# Mutating a nanobody against a Pirellulaceae alpha/beta fold hydrolase

The target is an alpha/beta fold hydrolase from Pirellulaceae, possibly a single domain of it: MPAPSSHALILIHGLAAHWLIMSPLARRLQKQFGRVINWSYSSLWSGIERHGQQMAEQLQRLDDDPAVERIDLITHSMGGIIARLALAARLPAKMGRMVMLAPPNTGSHVARSLAPILGRICPPLMQLSDVERSFVASLPATTAVEIGIIAARHDLLVAEPRTHLSTEKEHIILPGMHSSLLWRKETAEQAAAFLASGRFRQNA

The starting nanobody, numbered sequentially along its chain: QVQLQESGGGLVQAGGSLRLSCAASGSIGIFVGMGWYRQAPGKQREFVAISWLTGTFYAGSVKGRFTISRDNAKNTVYLQMNSLEPEDTAVYYCNVALGGKQYWGQGTQVTVSA

All structures and binding changes here are computed predictions, and none has been checked by measurement.

## Around the target's Glu132 and Ser138

What does Ile50Gly/Gly100Asp do to affinity?

Result: Predicted affinity falls relative to the template, the best design so far. The binder's Ile50 (CDR2) and Gly100 (CDR3) only graze the target's Ser138 and Glu132, respectively. The variant cannot be placed reliably, so its contacts are unknown. Glycine may leave a cavity, or aspartate may repel Glu132.

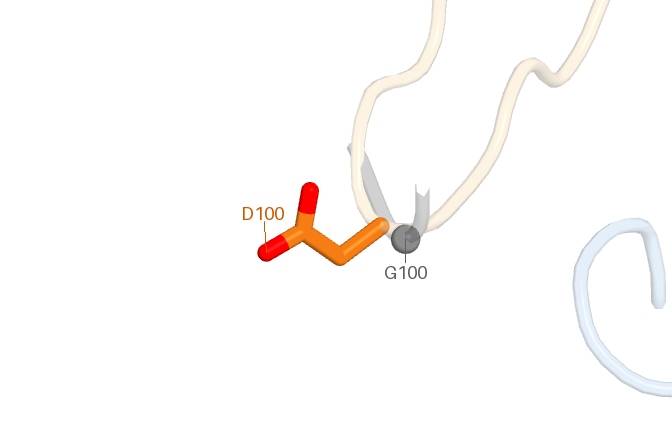
Gly100Asp, with no target residue near enough to draw; close-ups show old side chains in gray, new ones in orange and target residues in blue. Only one of the repeated predictions is pictured each time, with dashes for its possible hydrogen bonds; a bond that most other predictions lack is treated as absent in the text.

Up, down or flat: where does Gly33Ser/Gly100Ile take binding?

Result: Down, in the prediction. The binder's Gly33 (CDR1) lies just within reach of the target's Ser138. Both mutations add side chains where there were none and might crowd the interface, but the variant's pose is too uncertain to tell.

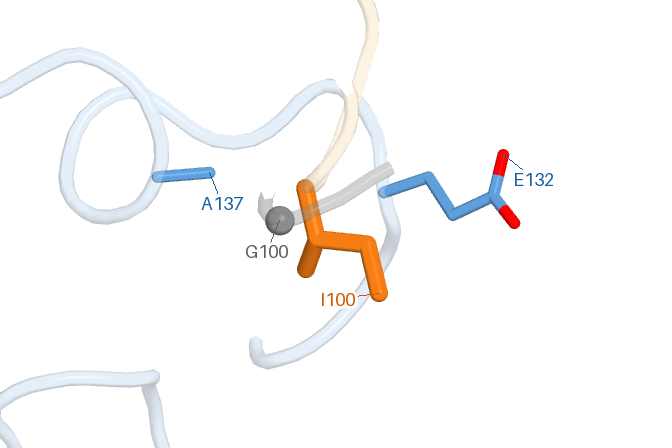
Gly100Ile beside the target's Glu132 and Ala137.

## CDR2 and its neighbours

What's the verdict on Trp52Leu/Phe57Tyr?

Result: Unfavourable, with weaker predicted binding. In the template's CDR2, Trp52 rests against the target's Glu49, Leu85 and Phe135 and hydrogen-bonds to Ser138. The binder's Phe57 covers the target's Glu49, Gly52, Gln53, Leu85 and Ala89. No dependable pose emerges, perhaps because leucine offers less surface while tyrosine brings a hydroxyl to a partly nonpolar patch.

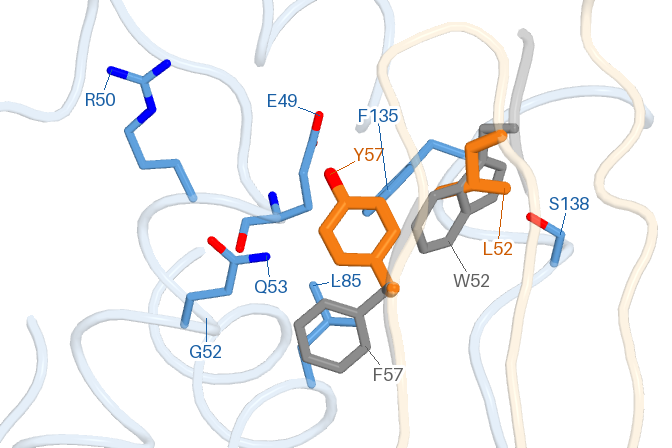
Trp52Leu/Phe57Tyr laid onto the template's pose, near the target's Glu49, Gln53, Leu85 and Phe135.

True or false: Trp52Leu/Gly99Leu would boost affinity?

Result: False; predicted affinity drops sharply. Besides removing the tryptophan, this variant alters the binder's Gly99 (CDR3), whose backbone hydrogen-bonds to that of the target's Glu132. Glycine can adopt bends that other residues resist, so leucine may strain that bond, though the binding mode is unresolved.

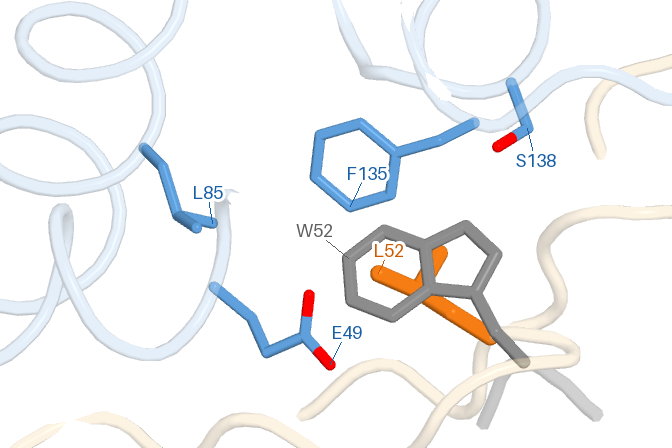
Trp52Leu with the target's Glu49, Leu85, Phe135 and Ser138.

How does Trp52Ile/Ala59Met alter recognition of the target?

Result: Predicted recognition gets much worse. The binder's Ala59 (CDR2) merely brushes the target's Ala88 and Ala89, whereas Trp52 makes extensive contact. The lost ring is therefore the likelier culprit, but the paired mutations and uncertain pose leave this open.

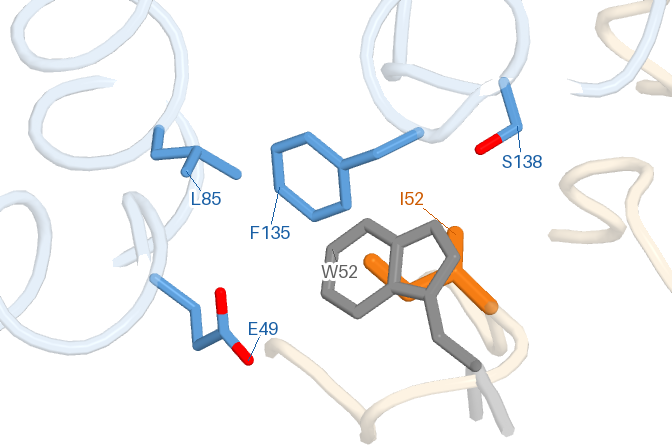
Trp52Ile with the target's Glu49, Leu85, Phe135 and Ser138.

What happens to affinity with Phe57Tyr/Gly99Val?

Result: It is predicted to fall steeply, and the complex loses its well-defined arrangement. Burying a hydroxyl near the target's Leu85 and Ala89 could be costly, and branched valine could distort the backbone that pairs with the target's Glu132.

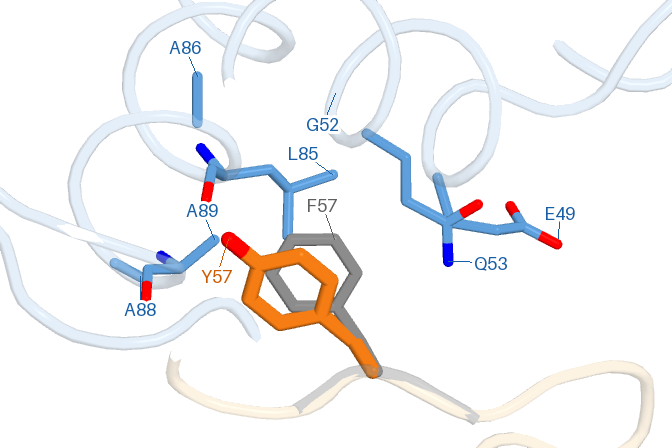
Phe57Tyr laid onto the template's pose, among target residues including Gln53, Leu85 and Ala89.

Does Tyr58Lys/Leu98Pro send binding up, down or nowhere?

Result: Predicted binding is about flat, and the template stays. At binder position 58 (CDR2), lysine skims the target's Ala89 just as tyrosine does. In CDR3, Leu98's packing against the target's Arg133 gives way to light proline contacts with Glu132 and Arg133. Neither original side chain appears essential.

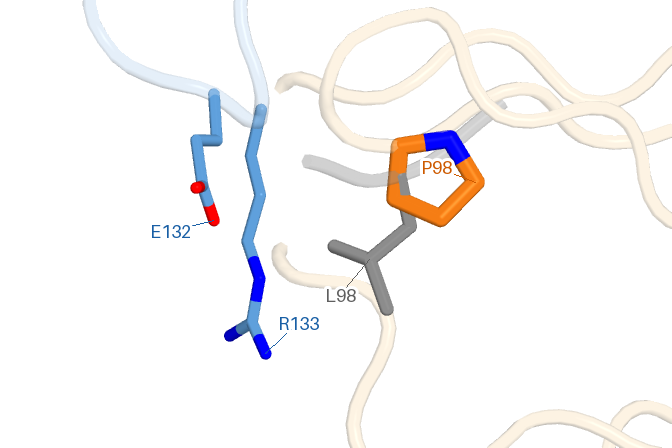
Leu98Pro beside the target's Glu132 and Arg133.

How does Thr54Gln/Phe57Ile fare?

Result: Unfavourably, with weaker computed binding and no trustworthy pose. The binder's Thr54 (CDR2) has only glancing contact with the target's Glu49, while Phe57 lies across the neighbouring helical surface. Isoleucine keeps the hydrophobicity but may miss the broad, flat face of a ring.

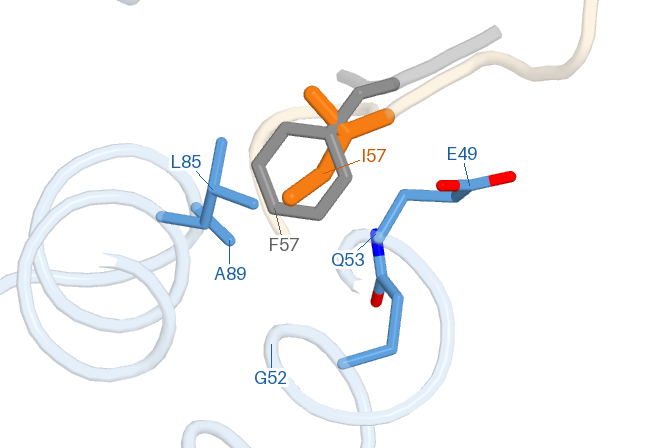
Phe57Ile with the target's Glu49, Gly52, Gln53, Leu85 and Ala89.

True or false: Trp52Met strengthens binding?

Result: False; predicted binding is far weaker, with no settled pose. This single mutation isolates the binder's tryptophan. Like leucine and isoleucine, methionine lacks both a wide ring to set against the target's Leu85 and Phe135 and a side-chain donor for Ser138, which plausibly explains the loss.

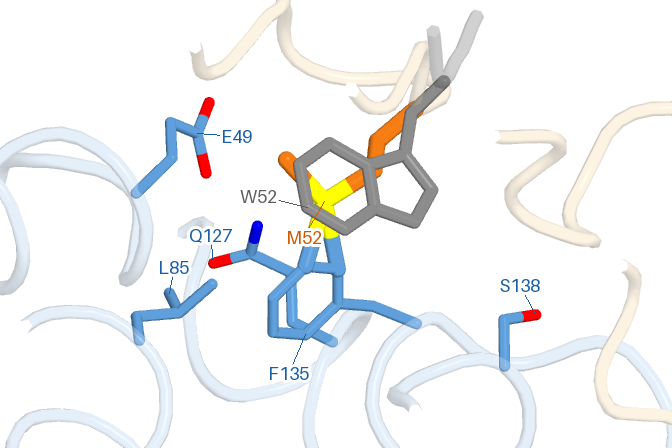
Trp52Met among the target's Glu49, Leu85, Gln127, Phe135 and Ser138.

## The target's Arg133 loop and nearby helices

How does Leu98Ile change recognition?

Result: Predicted recognition improves, and this variant becomes the template. Where leucine packs against only the target's Arg133, isoleucine also engages Glu132. The backbone of the binder's Gly33 gains a hydrogen bond to the target's Ser138 too. Moving the side chain's branch nearer the backbone seems to fit this loop better.

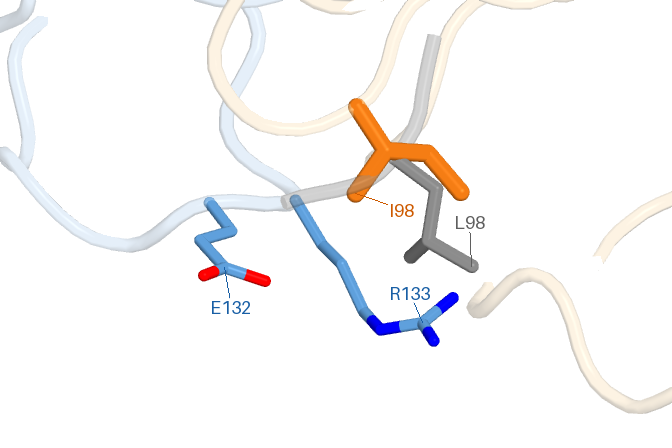
Leu98Ile with the target's Glu132 and Arg133.

What does Ile28Tyr/Ala59Trp do to affinity?

Result: It lowers predicted affinity greatly. The binder's Ile28 (CDR1) hydrogen-bonds through its backbone to the target's Arg133, and Ala59 sits beside the target's Ala88 and Ala89. Tyrosine might shift CDR1, or tryptophan might be too bulky for that helix; without a reliable pose, both remain guesses.

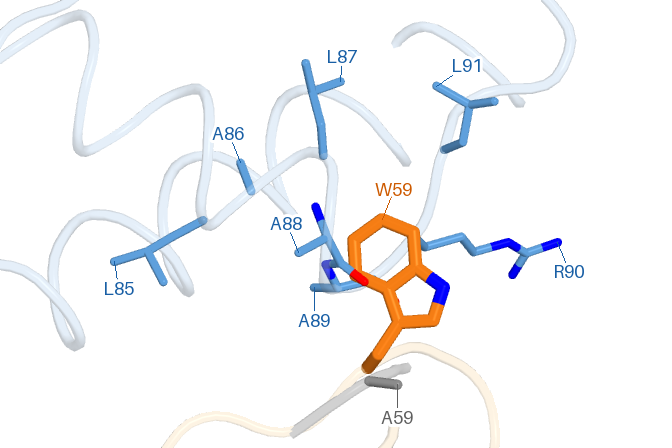
Ala59Trp laid onto the template's pose, beside target residues Leu85 to Leu91.

Up, down or flat for Gly33Asp/Phe57Asn?

Result: Far down, by prediction, with the placement uncertain. Aspartate puts a charge where the binder's Gly33 bonds to the target's Ser138. Small, polar asparagine is probably a poor replacement for the ring covering the target's Gly52, Gln53, Leu85 and Ala89.

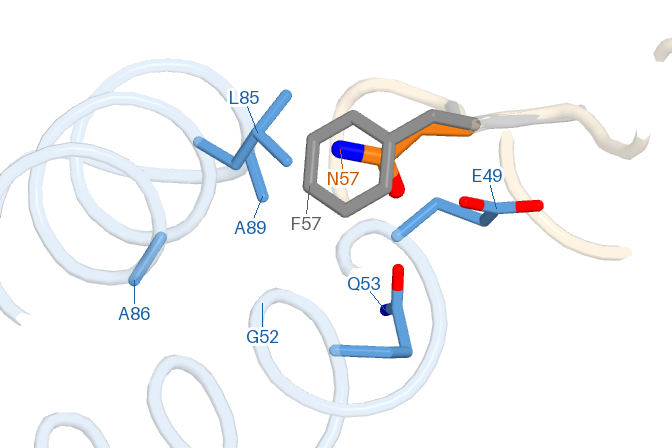
Gly33Asp/Phe57Asn laid onto the template's pose, showing Phe57Asn near the target's Gly52, Gln53, Leu85 and Ala89.

What's the verdict on Ser27Lys?

Result: Neutral. Predicted binding hardly changes, so the template keeps its serine. This CDR1 position hydrogen-bonds to the target's Arg133 through its backbone before and after the mutation, which probably explains why the side chain matters little.

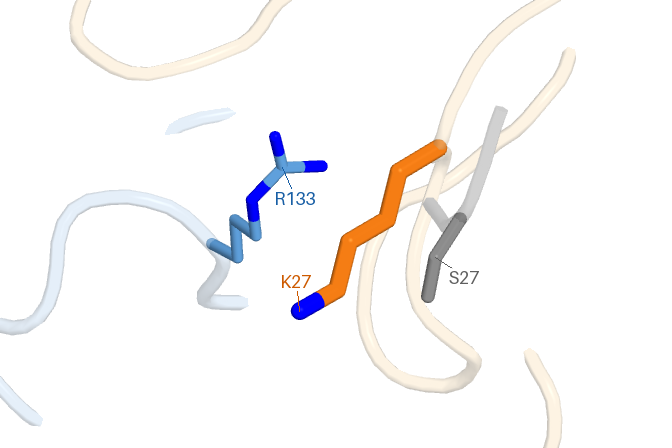
Ser27Lys beside the target's Arg133.

True or false: Ala97Phe/Ile98Val raises affinity?

Result: False; computed affinity plunges, and no clear pose remains. The binder's Ala97 (CDR3) already fits against the target's Ser138, so phenylalanine may collide there. Valine trims the side chain lying against the target's Glu132 and Arg133, but the earlier tolerance of proline makes crowding the likelier explanation.

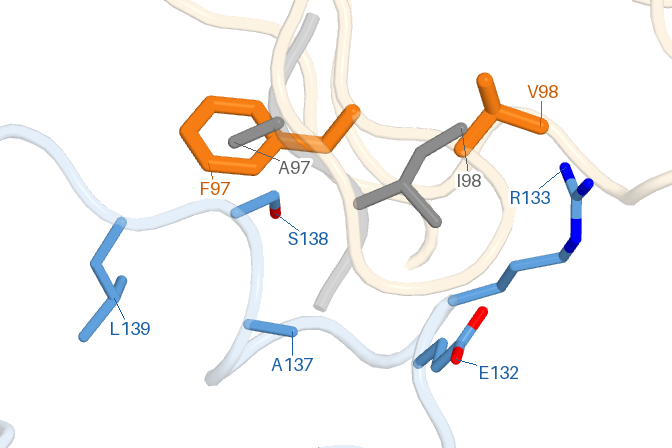
Ala97Phe/Ile98Val laid onto the template's pose, near the target's Glu132, Arg133, Ala137, Ser138 and Leu139.

How does Val32Tyr/Ala59Leu affect recognition?

Result: Predicted recognition improves greatly, making this the new template. The binder's Val32 (CDR1) packs against the target's Arg133 and shares a backbone hydrogen bond with it. Tyrosine gives up that bond but spreads across Arg133, Ser134 and Phe135. Leu59, like alanine, only grazes the target's Ala88 and Ala89, so the tyrosine probably contributes more, although neither is tested alone.

Other contacts shift as well. The binder's Ser27 now bonds to the target's Arg133 through its side chain instead of its backbone, Ile30 adds a backbone bond to that arginine, and framework Tyr37 bonds to the target's Ala141 backbone. The binder's Gly33 loses its bond to Ser138, and Phe57 no longer packs against the target's Gly52.

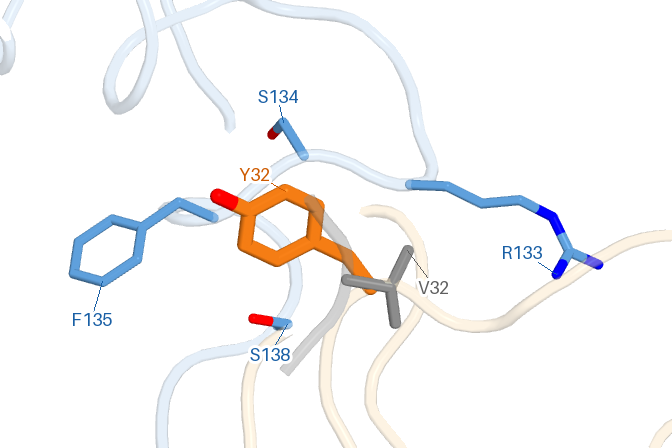
Val32Tyr with the target's Arg133, Ser134, Phe135 and Ser138.

Where does Ile50Asn/Gly100Leu leave affinity?

Result: Much lower, in the prediction, with an undetermined pose. In this template, the binder's Ile50 lightly contacts the target's Ser138 and Pro140, and Gly100 shares a backbone hydrogen bond with the target's Ala137. Asparagine may be too polar for its spot, or leucine may fit poorly at 100.

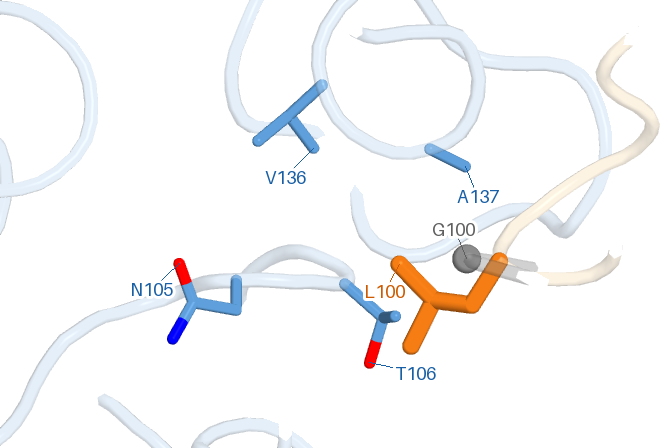
Gly100Leu laid onto the template's pose, near the target's Asn105, Thr106, Val136 and Ala137.

Up, down or flat: what does Gly29Glu/Gly100Lys do to binding?

Result: Predicted binding goes up, and both mutations are kept. The binder's Gly29 (CDR1) scarcely reaches the target's Arg133, but glutamate packs against it, hydrogen-bonds through its backbone and forms a salt bridge. That charge pairing is the likely, though unisolated, source of the gain. Lys100 gives up the bond to the target's Ala137 and just brushes Thr106, so glycine is not essential there.

Meanwhile, the binder's Ile50 settles against the target's Ser138. Its Ile28 and Tyr32 lose their bond and packing, respectively, with Arg133, and Tyr37 loses its bond to Ala141.

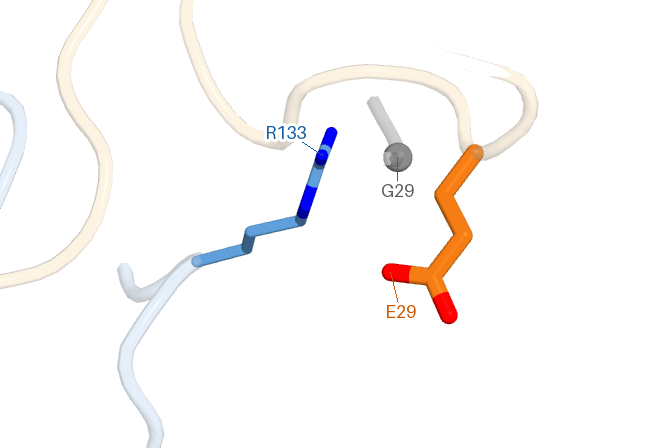
Gly29Glu beside the target's Arg133.

## The whole interface

The best design carries Gly29Glu/Val32Tyr/Ala59Leu/Leu98Ile/Gly100Lys. It has a confidently modelled interface and is predicted to bind far better than the start.

Its sequence: QVQLQESGGGLVQAGGSLRLSCAASGSIEIFYGMGWYRQAPGKQREFVAISWLTGTFYLGSVKGRFTISRDNAKNTVYLQMNSLEPEDTAVYYCNVAIGKKQYWGQGTQVTVSA

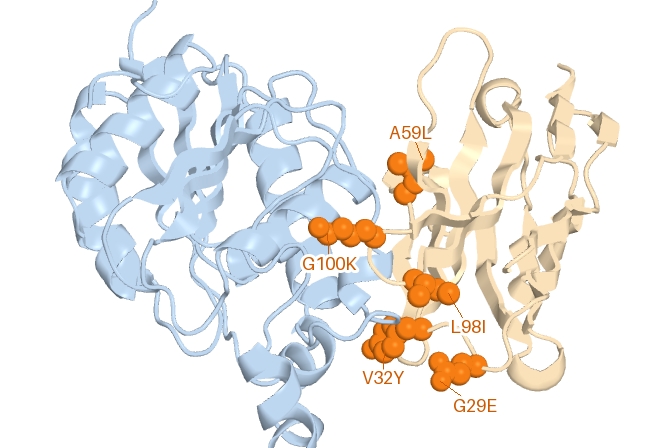
The final complex, with the target pale blue, the binder pale orange and side chains that differ from the start as orange spheres.

The predictions favor aromatic rings on the target's helical surface: binder Trp52 against Leu85 and Phe135, bonded to Ser138, and binder Phe57 across Gly52, Gln53, Leu85 and Ala89. The evidence is firmest for Trp52, since Phe57 is only replaced in pairs. Framework Tyr37 and Phe47 add packing at the target's Pro140, while the binder's Gly60 and Lys63 hydrogen-bond to the target's Ala89 and Gln53.

Along the target's Glu132 to Phe135 stretch, they favor an acidic binder residue at 29 facing Arg133, tyrosine at 32 and isoleucine at 98. Binder positions 27 and 58 appear tolerant, and 59 and 100 accept leucine and lysine.

The changes to avoid are aliphatic replacements for the binder's Trp52 and, on the less certain evidence of paired mutations, replacing Phe57, making Ile50 small or polar, and enlarging Gly33, Ala97 or Gly99.